The target is a DUF934 domain-containing protein from Paracoccaceae, possibly a single domain of it: MPTLRDINGILEDAWTRLDEGADAPAGPAIYPFPGDVAGNDPALIGIHVSNDVDPEAVVPMFERVSLISVAFPAFTDGRGFSIARRLRALGYTGRLRAAGPVIADQFRYLLECGFDEVEVPDALAARQPQEQWARAADEVTLSYQRGYAGRSNILEARRAARDV

The starting binder is a nanobody (VHH), numbered sequentially along the chain: QVQLQESGGGLVQAGGSLRLSCAASGSISSFIWMDWDRQAPGKQRELVATIDSDGFTTYADSVKGRFTISRDNAKNTVYLQMNSLKPEDTAVYYCNAFESLSGGGMEKYWGQGTQVTVSS

Backbone model:
């Protein structure tokens, strides 16, 4: 069972990740992309994209989904960072999830690229205490005061709005 | 460790042009992206332009159509061509780069900045 985390800590994951051909559940589900999705309620539809997807190909889904999950096959594979930046630059404003064996030291950069949350396999999550993730999240908060990079400003604006 | 060095800043009249350069001390082929940011006095630093390893570019709305980011991998250099400059473009311009290292680490490099001043 993977552990879901955002800038504020561990989250309960309401989404069901589907394998190809699996029956859709009654609740929110993450479908393999490309592929058919069930229904037309964006609140119930997410997609999972590979780290070599063409982000332009994902644009038609922006109005149909409330979650995009980007694959990280290994923590040494940096292509997902660029995918996130490009999806945000193309106008995606929904939830954006990094899924795979990322490490706490990367959390700062994941947030700065436009990810809202990370989904980490439990075995790896258990080896990375909450303090490491919290420290990485605090580094994003500190960069807010310097006005560093527009993407950092987007993350800090989300955090600041929540705190108000 | 890769070092980034900006050049090409200066004083220019409104409507003029400048070309900034960001020279890397090593290969830029492993960089996931390179950015130009800027910071005006009393303002937050903002992203101006980015170019990724596939050559995809993104621009802040305030500079679209006036600025062009490009790179030359053979010279390990990224450029920012700035045309139709306005007094509002006055800032220190910084380049930075993001790299995935062998062994799994991630590194972000920053230059020291170059001043651009646009007089009216």
């Amino acid at each position: 069972m993977p552990t879901l985390r955002d800038i504020n800590g561990i989250l309960e994951d309401a989404w069901t990740r589907l394998d190809e051909g699996a029956d859709a559940p009654a609740g929110p589900a993450i479908y393999p992309f490309p592929g058919d999705v069930a229904g037309n309620d964006p609140a119930l539809i997410g997609i999972h994209v590979s780290n070599d997807v063409d982000p332009e190909a994902v644009v038609p889904m922006f109005e149909r989904v409330s979650l995009i999950s980007v694959a990280f096959p290994a923590f040494t594979d940096g292509r997902g960072f660029s995918i996130a930046r490009r999806l945000r630059a193309l106008g995606y404003t929904g939830r954006l999830r990094a899924a795979g064996p990322v490490i706490a030291d990367q959390f700062r950069y994941l947030l700065e690229c436009g990810f809202d949350e990370v989904e980490v396999p439990d075995a790896l999550a258990a080896r990375q205490p909450q303090e490491q993730w919290a420290r990485a999240a605090d580094e994003v908060t500190l960069s807010y005061q310097r006005g560093y990079a527009g993407r950092s400003n987007i993350l800090e604006a989300r955090r600041a709005a929540r705190d108000v | 460790q890769v070092q980034l060095q900006e050049s090409g800043g200066g004083l220019v009249q409104a409507g003029g042009s400048l070309r900034l350069s960001c020279a890397a001390s090593g290969s830029i082929s492993s960089f996931i992206w390179m950015d130009w940011d800027r910071q005006a006095p009393g303002k937050q630093r903002e992203l101006v332009a980015t170019i990724d390893s596939d050559g995809f570019t993104t621009y802040a709305d305030s500079v679209k159509g006036r600025f062009t980011i490009s790179r030359d991998n053979a010279k390990n250099t990224v450029y920012l061509q700035m045309n139709s400059l306005k007094p509002e473009d006055t800032a220190v311009y910084y380049c930075n780069a993001f790299e995935s290292l062998s062994g799994g680490g991630m590194e972000k490099y920053w230059g020291q900045g170059t001043q651009v001043t646009v007089s009216s």

Nothing here has been measured; all structures and outcomes are computational predictions.

The first mutant, N96->W at the base of the binder's CDR3, is predicted to impair binding. The asparagine only grazes target Y148, and with tryptophan the complex can no longer be modelled reliably. The large ring may not fit here, though so faint a contact explains little.

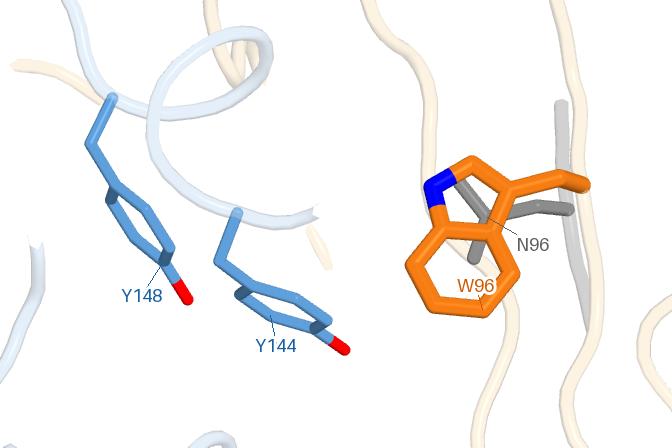
The N96->W edit near target Y144 and Y148, with the old side chain gray, the new one orange and the target's residues blue. Here and below, any dashes link polar atoms that lie close in one sampled model; the text goes by what most predictions agree on, which may be fewer bonds.

I32->S/T50->R/F56->Y, spanning CDR1 and CDR2, is expected to hurt badly. In the template, still the starting design, I32 rests on target G78 and S82, T50 hydrogen-bonds to target R85, and F56 lies against target R86. The mutant's placement is uncertain. An arginine next to these target arginines could be repelled, but the three edits cannot be separated.

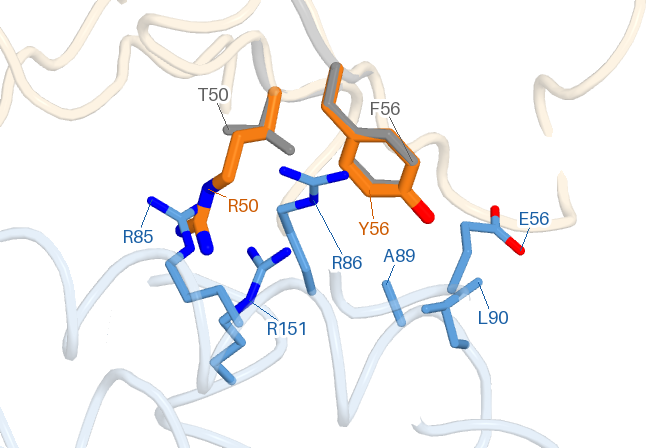
F56->Y and T50->R laid onto the template's pose, with target R85, R86 and A89.

Predicted affinity is lower for F98->I/G104->A, both in CDR3. Binder F98 sits against target F81 and Y109, while G104 only skims target F75, T76 and Q106. No dependable binding mode emerges. Isoleucine may be a poor substitute for a flat ring between aromatic partners, or alanine may restrict the loop.

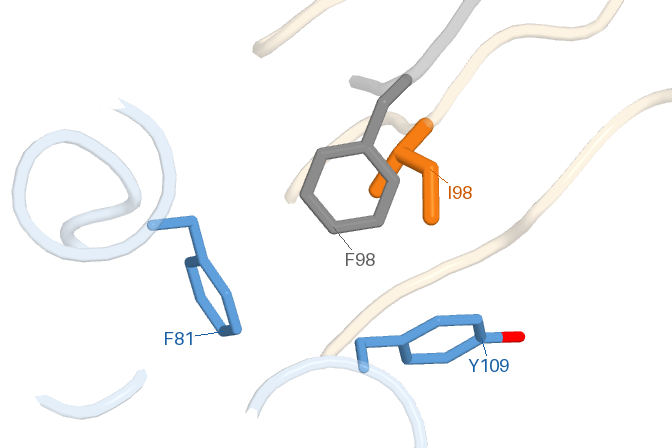
F98->I with target F81 and Y109.

S100->T in CDR3 is predicted to be tolerated, with essentially no change. The serine brushes target T76, whereas threonine, one methyl group larger, packs against target F81. Meanwhile, binder K108 stops packing against target Y148, which may offset the gain. The template keeps its serine.

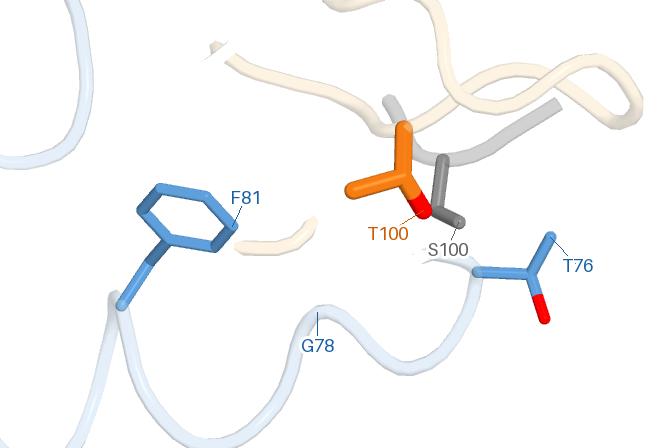
S100->T with target T76, G78 and F81.

On its own, F56->M in CDR2 is predicted to be damaging. The phenylalanine lies along target R86, and the methionine mutant finds no clear position on the target. Both side chains are hydrophobic, so the result suggests that a flat, rigid ring suits this arginine better than a flexible chain.

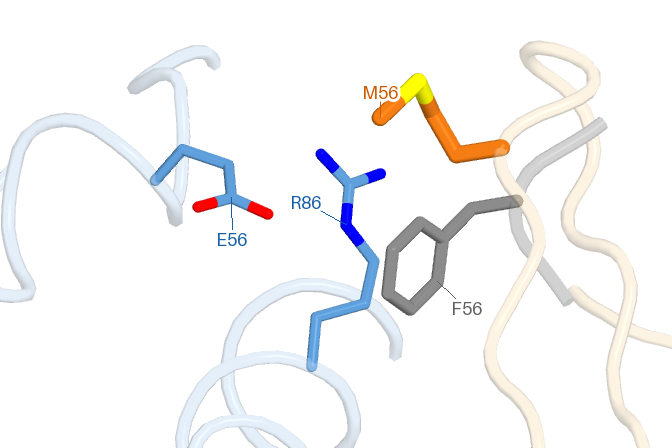
F56->M with target E56 and R86.

With I32->L/W33->K/K108->R, predicted affinity is much lower. Binder I32 contacts target G78 and S82, and its CDR1 neighbour W33 covers target F81, R85 and C113. In CDR3, K108 forms a salt bridge with target E112 and both hydrogen-bonds to and packs against target Y148. The mutant cannot be placed with confidence. Swapping a broad ring for a positive charge beside target R85 is a plausible cause, although the other edits may contribute.

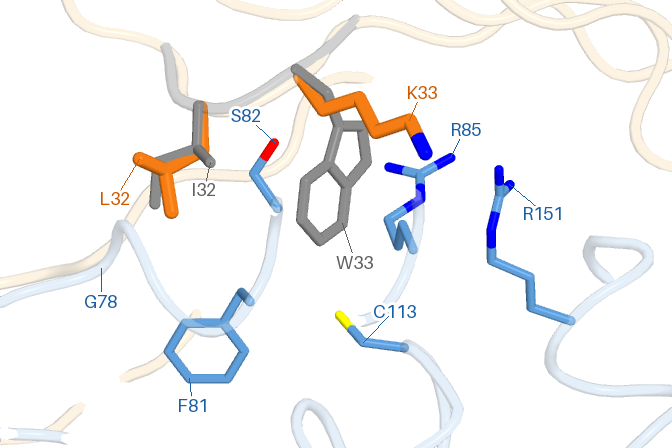
W33->K and I32->L superposed on the template's pose, with target G78, F81, S82, R85 and C113.

M106->N in CDR3 is predicted to improve binding. Methionine packs against target F81, Q106 and Y109; asparagine keeps both aromatic contacts and hydrogen-bonds to the glutamine. Pairing one amide with another probably satisfies a polar group that methionine merely covers. Although binder T58 no longer packs against target A89, nor K108 against target Y148, this mutant becomes the template.

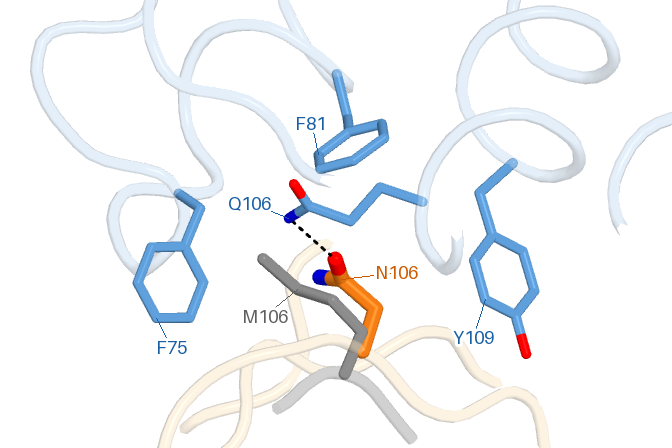
M106->N with target F75, F81, Q106 and Y109.

D52->T/T58->K/N96->D is predicted to be severely damaging. In the template's CDR2, D52 forms a salt bridge with target R86 and T58 just reaches target A89, while N96 makes no consistent contact. How the mutant would sit is unclear. It removes an acid and adds a base near the target's arginines, a likely electrostatic penalty, though no edit is tested alone.

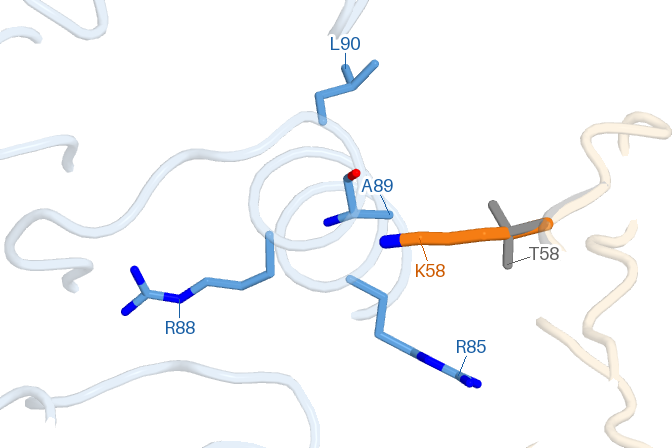
T58->K laid onto the template's pose, with target R85, R88, A89 and L90.

W33->F/G105->R/N106->M is expected to hurt. The binder shifts, and F33 retains the tryptophan's contacts with target R85 and C113 but not F81. In CDR3, R105 finds no lasting partner where glycine grazed target F75 and Q106. Methionine again packs against target F81, Q106 and Y109, without the hydrogen bond. Since the earlier single edit favored asparagine, this reversal probably accounts for some of the loss.

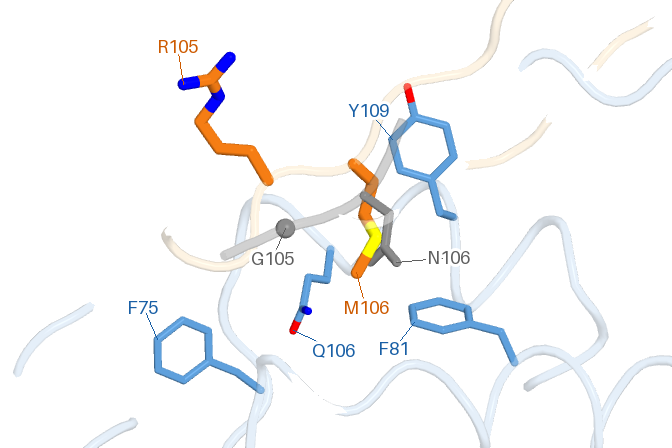
N106->M and G105->R with target F75, F81, Q106 and Y109.

Predicted affinity is far lower for I32->W/F98->Y/K108->D. In the template, I32 rests on target G78, F98 on target F81 and Y109, and K108 on target Y109. The mutant yields no trustworthy arrangement. Added bulk at 32, a hydroxyl among the aromatic rings and an acid near target E112 are all possible liabilities.

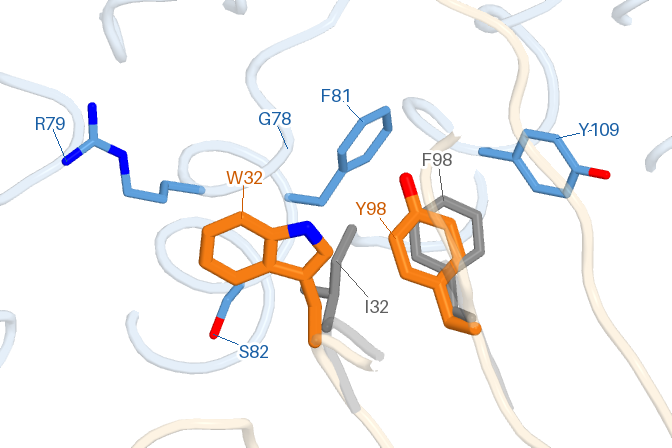
F98->Y and I32->W superposed on the template's pose, with target G78, F81, S82 and Y109.

F56->P/T58->L/F98->V is predicted to impair binding greatly. It removes the binder ring lying on target R86 and the one against target F81 and Y109, and changes a threonine at the fringe of target A89. The complex is left poorly defined. Losing both aromatic surfaces is the likeliest explanation, and proline may also distort CDR2.

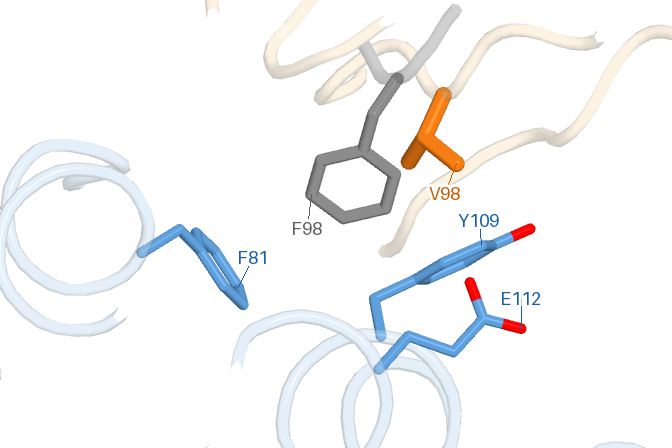
F98->V with target F81, Y109 and E112.

W33->Q/D35->W/K108->L is expected to hurt substantially. In the template's CDR1, W33 covers target F81, R85 and C113 while D35 forms a salt bridge with the same arginine; K108 leans on target Y109. No convincing complex is obtained. Target R85 loses an aromatic neighbour and a countercharge at once, which could account for the result.

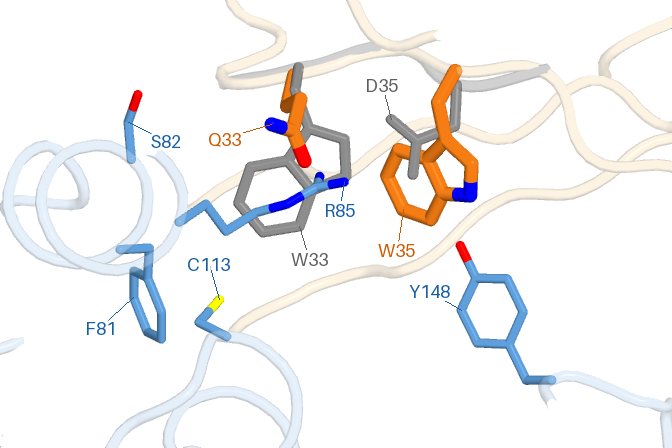
W33->Q and D35->W laid onto the template's pose, with target F81, R85 and C113.

The CDR2 pair D52->S/D54->Q is predicted to be highly damaging. Binder D52 forms a salt bridge with target R86; D54 has no persistent contact in this template, though it pairs with that arginine in the starting design. With both neutralized, the binder's position becomes uncertain, suggesting that this loop needs negative charge.

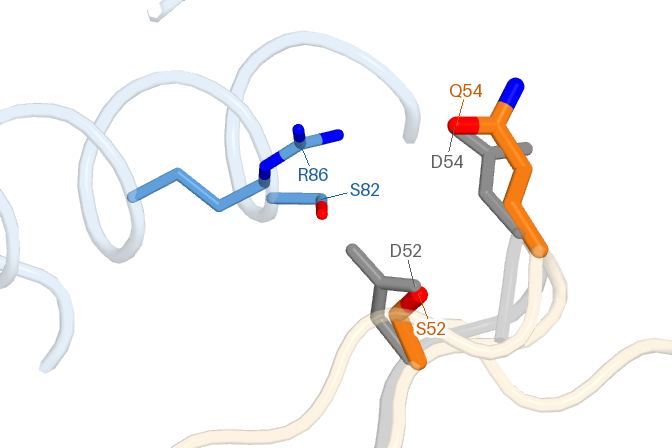
D54->Q and D52->S superposed on the template's pose, with target S82 and R86.

W33->F/D52->E/T58->S is predicted to be advantageous. Glutamate preserves the salt bridge with target R86, packs against that residue and hydrogen-bonds to target S82, perhaps through its longer reach. F33 contacts target R85 and C113 but loses F81, and S58 gives up the threonine's faint contact with target A89. The binder also shifts, bringing framework R45 against target L142. No edit can be credited alone, and all three enter the template.

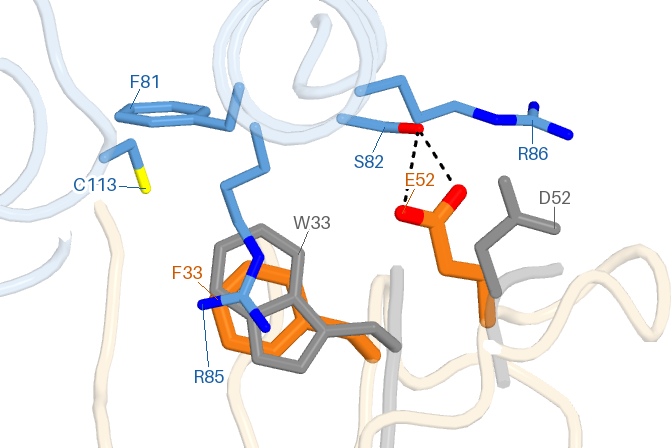
W33->F and D52->E with target F81, S82, R85, R86 and C113.

Predicted affinity is higher with T50->Y/S100->M. Where threonine hydrogen-bonds to target R85, tyrosine packs along that arginine and hydrogen-bonds to its backbone. Methionine settles onto target T76, D77 and G78, which serine only skims. As the binder moves, F33 gains contacts with target F81 and S82, while R45 leaves target L142. The larger side chains seem to fill unused space, though their separate contributions are unknown. Both are carried forward.

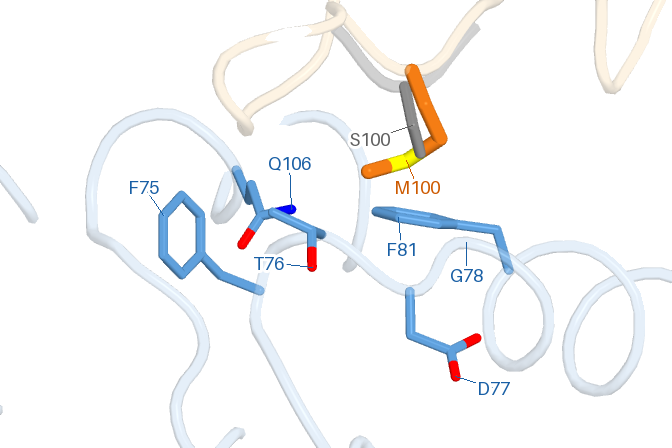
S100->M with target T76, D77, G78 and F81.

F33->V/Y50->L/G104->Q is expected to hurt severely. In the template, F33 spans target F81, S82, R85 and C113, Y50 lies on and hydrogen-bonds to target R85, and G104 grazes target F75 and T76. The mutant's placement is unreliable. Valine and leucine offer neither the flat surfaces nor the hydrogen bond, and glutamine may additionally constrain CDR3.

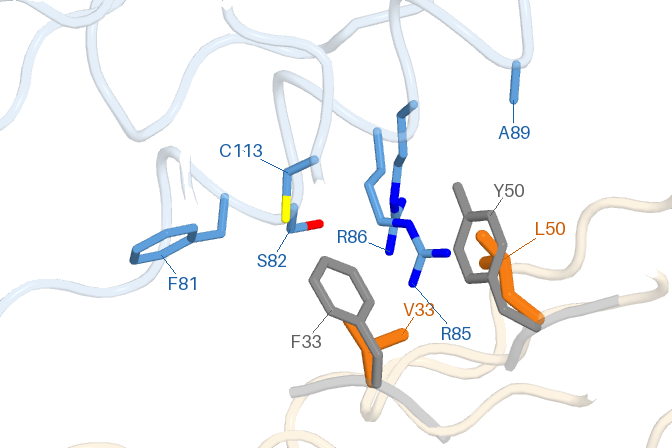
F33->V and Y50->L laid onto the template's pose, with target F81, S82, R85 and C113.

Y50->T/E52->D/G105->D is predicted to impair binding markedly. Threonine hydrogen-bonds to target R85 but lacks the tyrosine's packing. D52 keeps the hydrogen bond to target S82 and loses the salt bridge with target R86, while D105 forgoes glycine's light contacts with target F75 and Q106. Binder F33 also loses target F81 and S82, and M100 loses target D77. Aspartate forms the bridge in earlier templates, so its reach apparently depends on the surrounding residues.

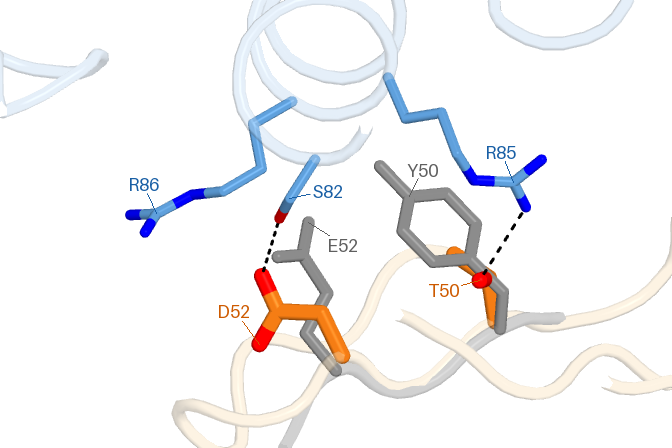
Y50->T and E52->D with target S82, R85 and R86, the template laid onto the mutant's pose.

The best design overall carries W33->F/T50->Y/D52->E/T58->S/S100->M/M106->N. Its interface is modelled with confidence, and its predicted affinity is much higher than that of the starting nanobody.

Its sequence is: QVQLQESGGGLVQAGGSLRLSCAASGSISSFIFMDWDRQAPGKQRELVAYIESDGFTSYADSVKGRFTISRDNAKNTVYLQMNSLKPEDTAVYYCNAFEMLSGGGNEKYWGQGTQVTVSS

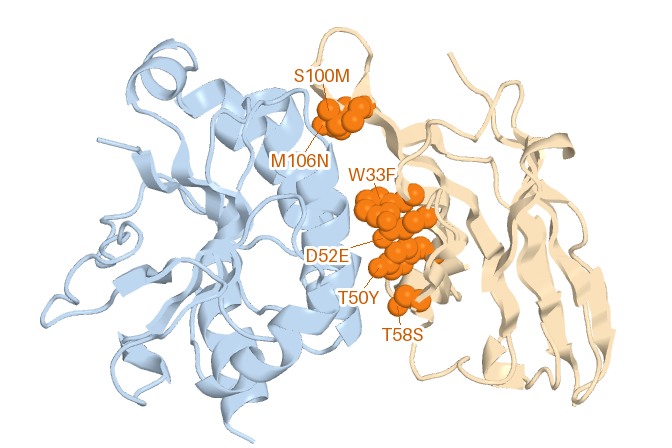
The whole final complex, with the target pale blue, the binder pale orange and the side chains that differ from the start as orange spheres.

The predictions favor a binder that meets the target's helical arginines with both acids and aromatic rings. Target R85 pairs with binder D35 and is flanked by F33 and Y50, with F33 also covering target F81, S82 and C113. Target R86 pairs with binder E52 and D54 and lies against F56. From CDR3, the favored arrangement places F98 against target F81 and Y109, a small amide at 106 to hydrogen-bond with target Q106, methionine at 100 over target T76 to G78, and K108 against target Y109 and E112.

The predictions disfavor replacing the binder's rings at 33, 50, 56 and 98 with non-aromatic side chains, removing acids or adding bases near the target's arginines, and putting tryptophan at 96. Mutants that alter binder I32, G104 or G105 also fare worse, always alongside other edits. Single edits directly support asparagine over methionine at 106, phenylalanine over methionine at 56 and asparagine over tryptophan at 96; the other preferences are inferred from combined edits and modelled contacts.